Student: The target is the HicA toxin of a Microbacteriaceae toxin-antitoxin system: MAAPQNITPDSRQILDQIEYHATTHKIGWNDLVTMLKEVAEVEESHGGGKIDVHLGNQRLEIRRPDGVPVSEATVLEVRRMFKHAGWMG

The starting binder is an antibody Fv, numbered sequentially along each chain: VH: QVQLQQSGPEDVKPGASVKISCKASGYSSDESFLAWNWVKQSPGKGLEWLAHIEDDGDINYNPSLKSRATLTVDKSSSTVYLELRSLTSEDSSVYYCARVGLDPSETLKVYWGQGTTVTVSS VL: DIVMTQTPSSLPVSLGDQASISCRSSQSLVYGFSPIKLEWYLQKPGQSPKLLIYKVSNRASGVPDRFSGSGSGTDFTLKISRVEAEDLGIYYCFQNTYKPGTFGAGTKLELK

Structure prediction before any mutation:
Amino acid sequence: MAAPQNITPDSRQILDQIEYHATTHKIGWNDLVTMLKEVAEVEESHGGGKIDVHLGNQRLEIRRPDGVPVSEATVLEVRRMFKHAGWMG
Amino acid sequence: QVQLQQSGPEDVKPGASVKISCKASGYSSDESFLAWNWVKQSPGKGLEWLAHIEDDGDINYNPSLKSRATLTVDKSSSTVYLELRSLTSEDSSVYYCARVGLDPSETLKVYWGQGTTVTVSS
Amino acid sequence: DIVMTQTPSSLPVSLGDQASISCRSSQSLVYGFSPIKLEWYLQKPGQSPKLLIYKVSNRASGVPDRFSGSGSGTDFTLKISRVEAEDLGIYYCFQNTYKPGTFGAGTKLELK
Repeated sequence: MAAPQNITPDSRQILDQIEYHATTHKIGWNDLVTMLKEVAEVEESHGGGKIDVHLGNQRLEIRRPDGVPVSEATVLEVRRMFKHAGWMG
Repeated sequence: QVQLQQSGPEDVKPGASVKISCKASGYSSDESFLAWNWVKQSPGKGLEWLAHIEDDGDINYNPSLKSRATLTVDKSSSTVYLELRSLTSEDSSVYYCARVGLDPSETLKVYWGQGTTVTVSS
Repeated sequence: DIVMTQTPSSLPVSLGDQASISCRSSQSLVYGFSPIKLEWYLQKPGQSPKLLIYKVSNRASGVPDRFSGSGSGTDFTLKISRVEAEDLGIYYCFQNTYKPGTFGAGTKLELK
């Protein structure tokens, strides 16, 4: 499937950080969720403690970290989802 | 700062296997790791990318290797290996390892080993 | 596989000249959200390759500002504003946007 074309500059920056995970330990929850809503189907839990991300035949559940940046493990899961979609190399 | 040391030259017969090692030393704690790469260079034929392992563990091989190669990593010794099987004279080349990283300013750095000459002759 | 076509194959220069090396890909190097992973390397005789430029236009650490890269889509250029003796050798472009990554055949920068 084709990657979305109309991505905000802020979300473009998050995508760049995800591709080079060594720099991603500073990604905030709200920035991640905002980017994911631009490129995938996102369902948020009541209370905002987790999201379900749907991209093609892929599904990823991500839980909000308490008071810290999104973990490297979570960033790598998102990166793998985009690689499978053919959106990252 | 980071230095890559490859194993020595190999003289082998067609059909044999070789396993080339590449060990990193002088590792800086402020540089992040992105990938290990293997590259082949034949005399007069330039460079050919062979394989990599990325920071997420993803391993990819050039289809030109026809599944004759295996890339492995020993994280405890900072050593990457390339095994090549069923060698032919077309595999006679210099083989380089390269380590890709980012410095603290997010500038890409690529470190290269000195090369390992593999000669396949009947 | 993406074919990277470099021109010229040999570029005779005098020291102090500007030099320009072209690299053309057989298809666009745009892929999803990824930056264009187009790199330039210099290899001097008896040495391993050295990264000069990555992501089309970014200089690698320690590379002098007389080196610049540009381009988009399928057409890419490396320029050297004032050639010095240490710049002589073989230049390779490399795309890593698509797997397998592929090198150009090389351009030999040499004295007239």

How does it sit?

Tutor: Every structure and outcome here is computed rather than measured, so experiments could disagree. In CDR-L1, light Phe33 nestles among target Ala3, Pro4, Ile7, Leu15, Val39 and Trp87. Light Tyr31 lies against the target's C-terminal tail, while light Ser34 and Lys37 engage target Glu19. Heavy Leu34 and light Pro35 touch target Tyr20, and acidic CDR-H2 residues pair with target Arg79 and Lys83.

Student: After light Y31S, does the binder hold the target more or less avidly?

Tutor: Less avidly, the prediction says. Light Tyr31 hydrogen-bonds to the backbone of target Gly86 and rests against Gly86, Met88 and Gly89. Serine is probably too short to do likewise, though the variant cannot be placed reliably.

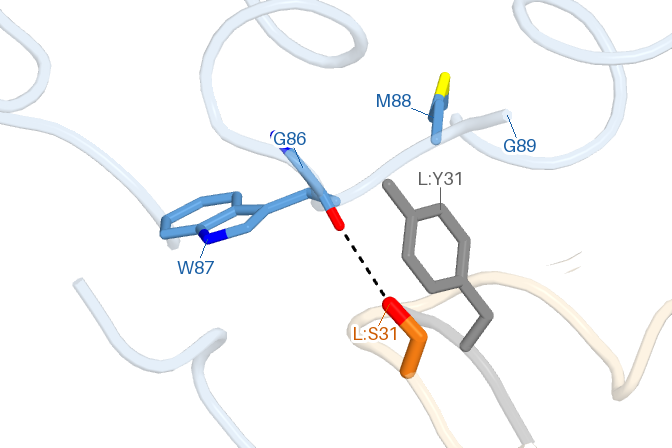
Light Y31S, with the old side chain gray, the new one orange, and target Gly86, Trp87, Met88 and Gly89 blue. Here and below, any dashes link polar atoms that lie close in one sampled model; only those that persist from model to model count as bonds in the text.

Student: Do light F33L and S34N render the binder less effective?

Tutor: Yes, predicted binding is far poorer, and the pose is uncertain. Leucine may underfill the hydrophobic pocket around light Phe33, or asparagine may disrupt light Ser34's hydrogen bonds to target Glu19 and Gly89.

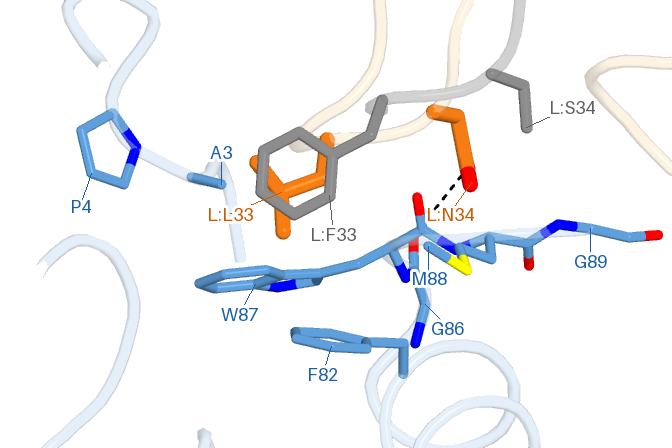
Light F33L and S34N, with target Ala3, Pro4, Phe82 and Gly86 through Gly89.

Student: Does heavy L34F with light S34Q weaken or strengthen the association?

Tutor: It weakens the modelled association. Both side chains grow, which could crowd target Tyr20 or upset the serine's hydrogen bonds, but there is no trustworthy pose to check.

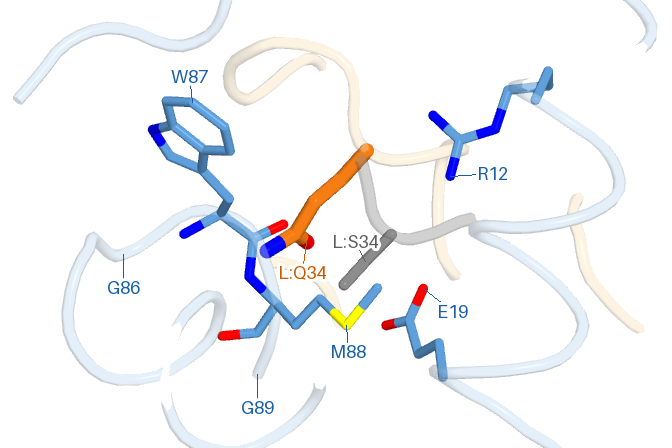
Light S34Q, with target Arg12, Glu19 and Gly86 through Gly89.

Student: What do light F33E and K37Y do to affinity?

Tutor: They sharply reduce predicted affinity. The new contacts are uncertain, but burying glutamate in a hydrophobic pocket should be costly, and tyrosine cannot reproduce light Lys37's salt bridge to target Glu19.

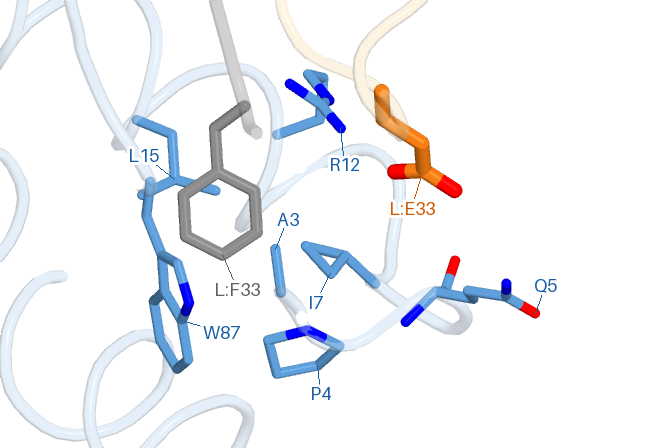
Light F33E laid onto the earlier pose, near target Ile7, Arg12, Leu15 and Trp87.

Student: Does light P35I leave binding intact?

Tutor: Yes, and predicted binding improves, making this the baseline for further substitutions. Proline touches target Tyr20, whereas isoleucine leans on Glu19. Light Phe33 gains packing with target Phe82 and Met88, and light Gly32's backbone bonds to target Gln5, although two other hydrogen bonds go. Removing the rigid proline may let the loop resettle.

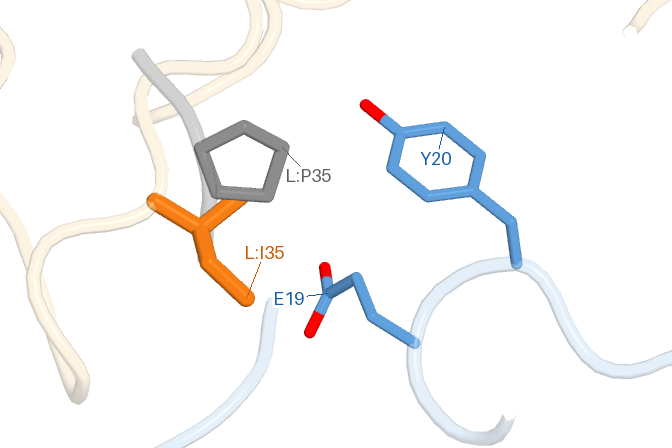
Light P35I beside target Glu19 and Tyr20.

Student: After heavy E106N and light Y31R, is binding more or less avid?

Tutor: More avid, as computed, so both join the baseline. Heavy Asn106 exchanges a salt bridge with target Lys26 for hydrogen bonds to Thr24 and His25. Light Arg31 gives up tyrosine's packing but bonds to the backbone of target Met88 and Gly89 as well as Gly86. Arginine's several donors suit exposed backbone oxygens, though either substitution could supply the gain.

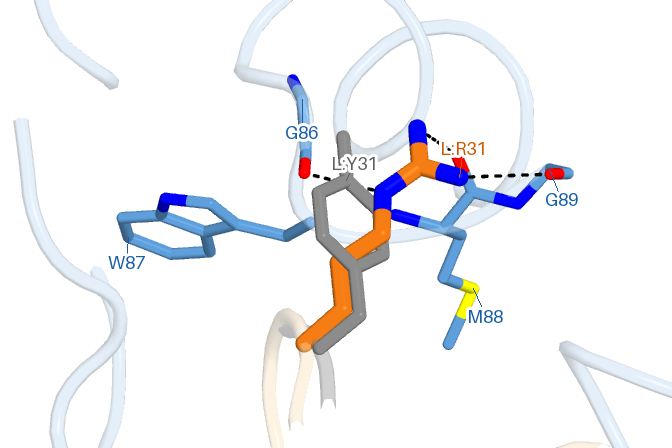
Light Y31R beside target Gly86 through Gly89.

Student: Do light R31Q and K99Y make the binder less effective?

Tutor: Yes, much less effective in the prediction. Light Gln31 keeps only the bond to target Gly86, and light Tyr99 loses lysine's bond to target Gly89. Together they probably loosen the grip on the tail.

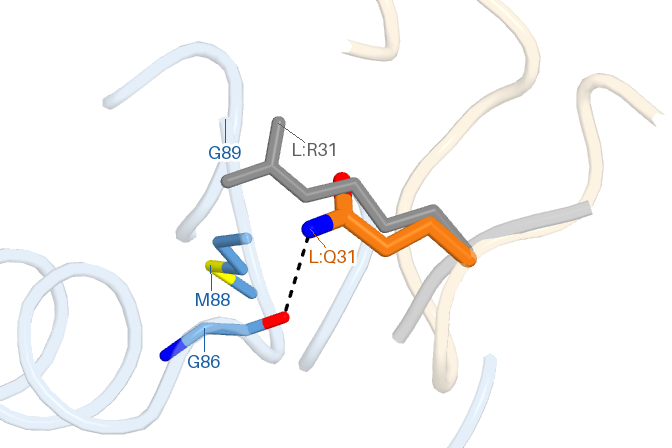
Light R31Q, with target Gly86, Met88 and Gly89.

Student: Does heavy S32I with light G32A strengthen or weaken the association?

Tutor: It is predicted to weaken it. Heavy Ile32 touches target His21 and Thr24 instead of Ala22. Light Ala32 meets target Trp87 but loses the backbone bond to Gln5, while light Phe33 slips from target Ala3 and Phe82. The new packing apparently fails to repay the losses.

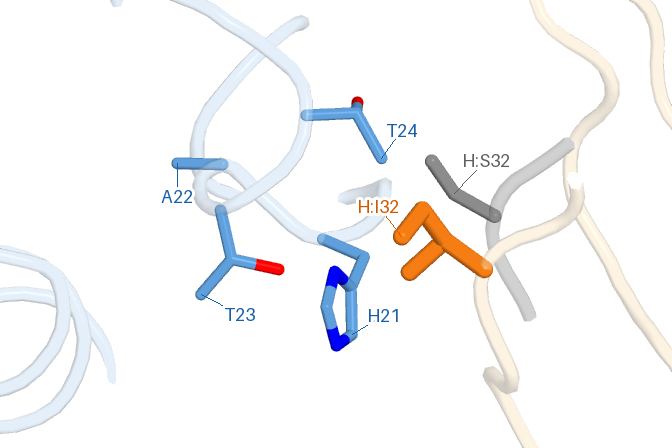
Heavy S32I near target His21 through Thr24.

Student: What does light I35F do to affinity?

Tutor: It leaves expected affinity about the same, so the baseline keeps isoleucine. The ring reaches target Leu15, Asp16 and Met88 besides Glu19, while heavy Ser32 loses touch with target Ala22. Broader contact brings no evident benefit here.

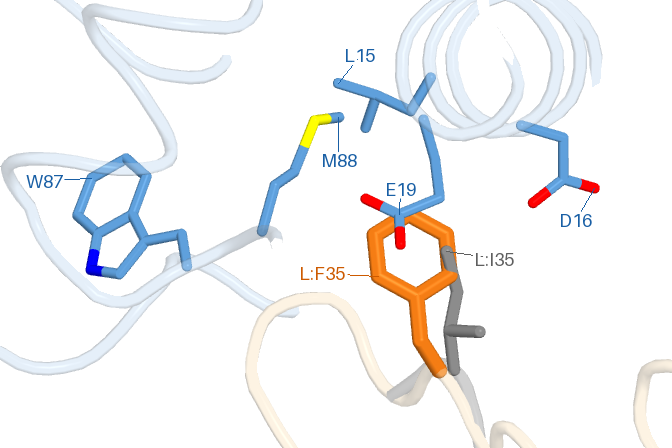
Light I35F among target Leu15, Asp16, Glu19, Trp87 and Met88.

Student: Do light F33L and K37N leave binding intact?

Tutor: No, they severely impair predicted binding and leave no dependable pose. The aromatic ring in the pocket and the charge facing target Glu19 disappear together, so their shares of the damage are unknown.

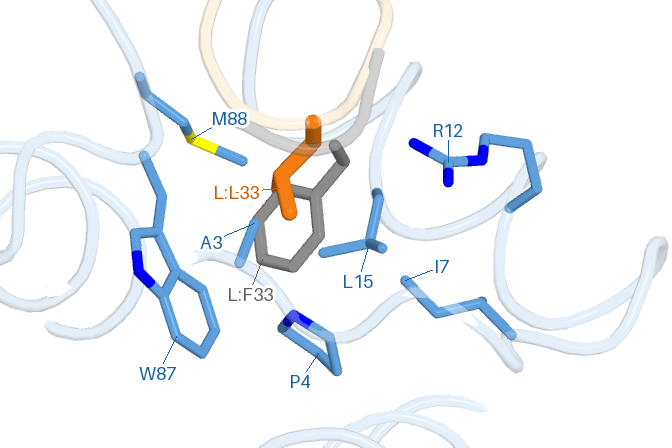
Light F33L, with target Pro4, Ile7, Leu15, Trp87 and Met88.

Student: After heavy G101Y and light Y98R, does it bind more or less avidly?

Tutor: More avidly, by prediction, and both enter the baseline. Neither position steadily touches the target before or after. Elsewhere, light Phe33 regains its backbone bond to target Trp87, and heavy Asp55 replaces heavy Glu54 at target Arg79. The effect may be indirect; the contacts do not explain it.

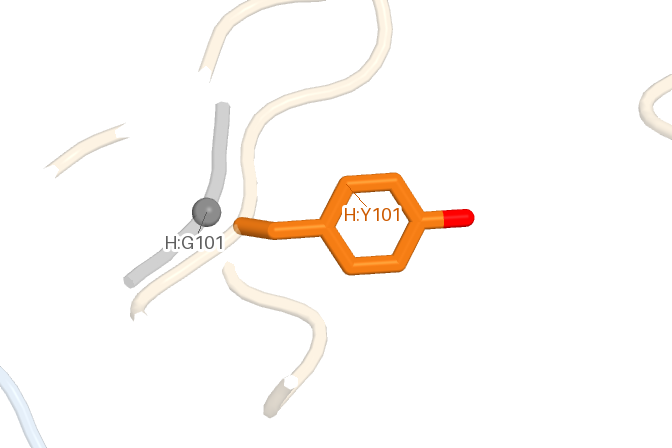
Heavy G101Y, with no target residue close enough to draw.

Student: Do heavy E54D and light K37Y render it less effective?

Tutor: Yes, computed binding falls steeply. Heavy Asp54 preserves the salt bridge to target Lys83. Light Tyr37 still lies against target Glu19 and Tyr20, but offers Glu19 a hydrogen bond in place of a salt bridge. The lost charge is a plausible cause, although this round does not isolate it.

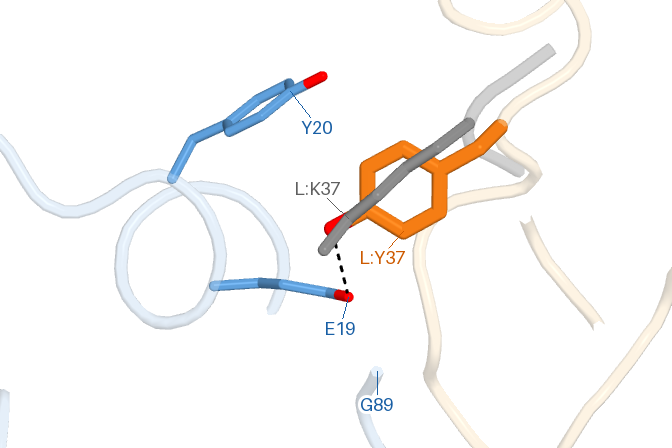
Light K37Y near target Glu19, Tyr20 and Gly89.

Student: Does light S34N alone weaken or strengthen the association?

Tutor: It weakens the predicted association. Light Ser34 hydrogen-bonds to target Glu19 and the backbone of Trp87 and Gly89, and fits against Met88. Asparagine merely grazes target Gln5. Light Arg31 picks up bonds to the tail, apparently too little compensation, suggesting that serine's small size suits this spot.

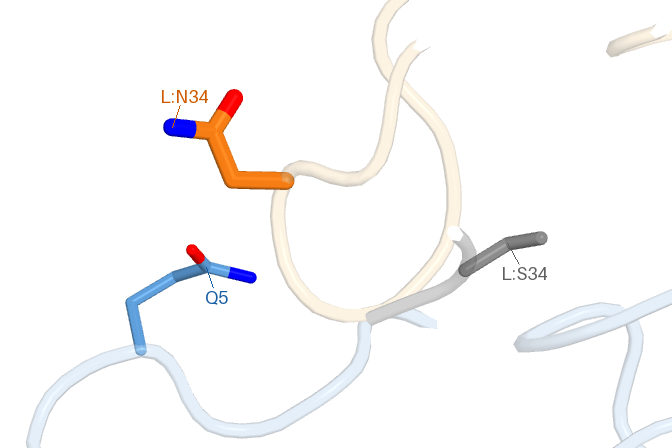
Light S34N near target Gln5, with the old binder laid onto the new pose.

Student: What happens to affinity with light G32Y and F33Y?

Tutor: Modelled affinity drops. Light Tyr32 presses against target Ala3 and Trp87, which glycine only brushes. Light Tyr33 retains most pocket contacts but loses target Met88, and light Ser34 loses its backbone bond to target Trp87. Burying a hydroxyl or sacrificing glycine's flexibility could be responsible.

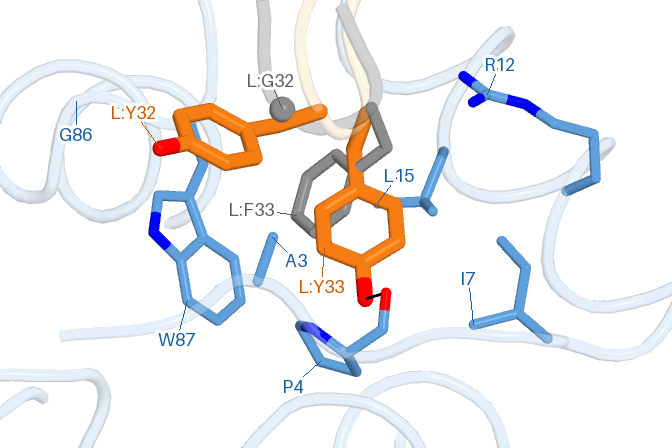
Light G32Y and F33Y, with target Ala3, Pro4, Ile7, Leu15 and Trp87.

Student: Is binding left intact by heavy D55L and light K99Y?

Tutor: No, it is predicted to suffer badly. Heavy Leu55 trades a salt bridge with target Arg79 for packing against Leu76, and light Tyr99 loses lysine's faint contact with target Gly89. CDR-L1 also sheds hydrogen bonds to target Trp87 and Glu19, so several losses may add up.

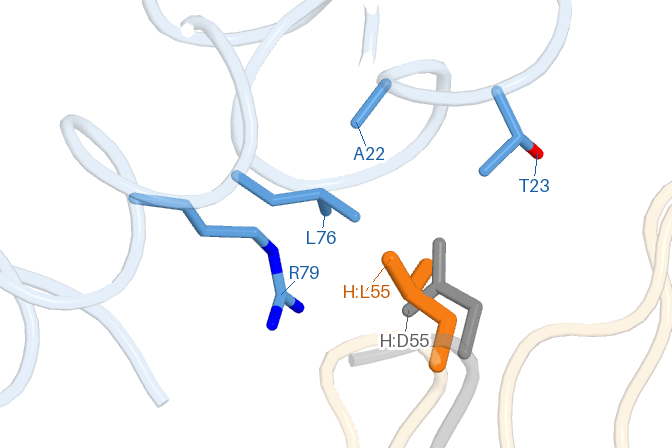
Heavy D55L, with target Ala22, Thr23, Leu76 and Arg79.

Student: After light K37Y alone, is binding more or less avid?

Tutor: Far less avid in the model, with no reliable placement. This substitution suffices for a large loss without heavy E54D, supporting the inference that target Glu19 needs a positively charged partner.

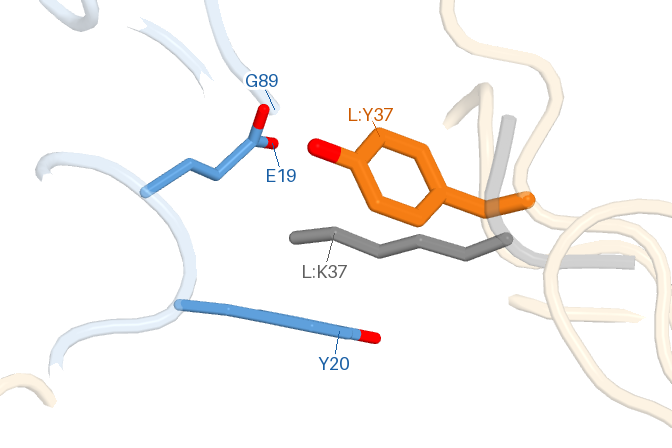
Light K37Y laid onto the earlier pose, beside target Glu19, Tyr20 and Gly89.

Student: Do heavy V100Y and light K99Y make the binder less effective?

Tutor: Yes, predicted binding declines. Heavy position 100 has no stable target contact either way, and light Tyr99 skims target Gly89 as lysine does. Heavy Leu108 leaves target Tyr20, while heavy Asp55 gains target His21. These mixed shifts give no clear explanation.

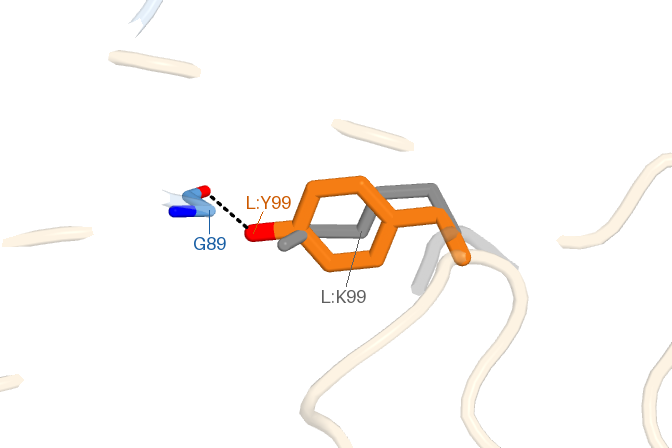
Light K99Y near target Gly89.

Student: Does heavy D55L with light K37Y weaken or strengthen the association?

Tutor: It greatly weakens the computed association. The pose is unresolved, but neither new side chain can form a salt bridge, so losing those to target Arg79 and Glu19 is a likely reason.

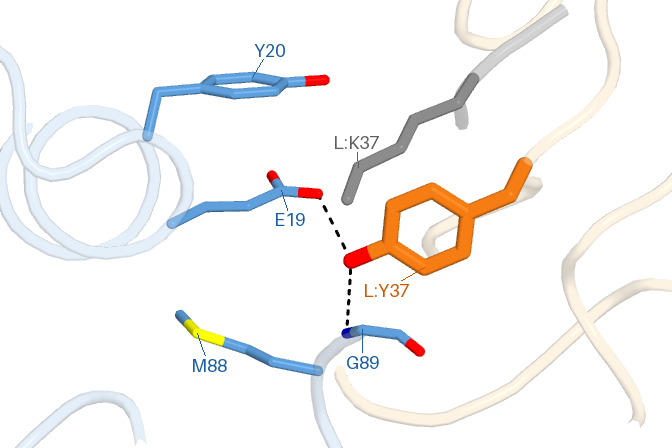
Light K37Y, with target Glu19, Tyr20, Met88 and Gly89.

Student: Which design is best overall?

Tutor: The baseline carrying heavy G101Y and E106N with light Y31R, P35I and Y98R. It is predicted to bind far better than the start, with moderate confidence in its interface. Its sequence is: VH: QVQLQQSGPEDVKPGASVKISCKASGYSSDESFLAWNWVKQSPGKGLEWLAHIEDDGDINYNPSLKSRATLTVDKSSSTVYLELRSLTSEDSSVYYCARVYLDPSNTLKVYWGQGTTVTVSS VL: DIVMTQTPSSLPVSLGDQASISCRSSQSLVRGFSIIKLEWYLQKPGQSPKLLIYKVSNRASGVPDRFSGSGSGTDFTLKISRVEAEDLGIYYCFQNTRKPGTFGAGTKLELK

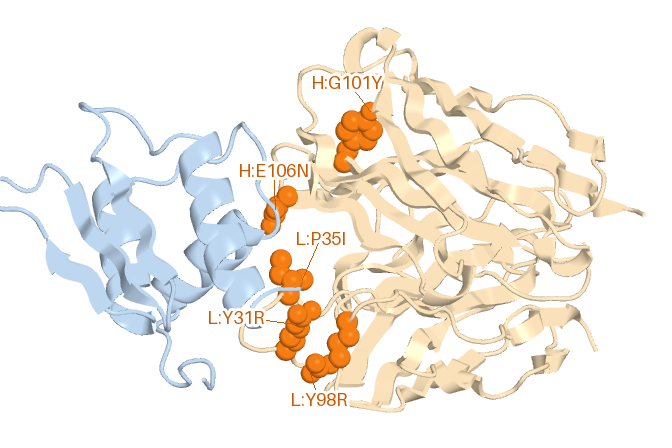
The final complex, target pale blue and binder pale orange, with side chains that differ from the start as orange spheres.

Student: What does this target want from a binder?

Tutor: The predictions favor an interface built around CDR-L1: phenylalanine at light 33 for the hydrophobic pocket, a small hydrogen-bonding serine at light 34, and positive lysine at light 37 opposite target Glu19. At light 35, isoleucine beats proline, and phenylalanine does about as well. Light 31 seems to need a long hydrogen-bond donor that reaches the target's tail.

With less certainty, since those substitutions come in pairs, they favor an acidic CDR-H2 facing target Arg79 and Lys83, polar heavy Asn106 beside target His25, and heavy Tyr101 with light Arg98 outside direct contact.

They argue against serine at light 31, enlarging light Ser34 and neutralizing light Lys37. Every pair that replaces light Gly32, Phe33 or Lys99, or heavy Asp55, also fares worse, so the predictions favor preserving those residues over chasing extra packing.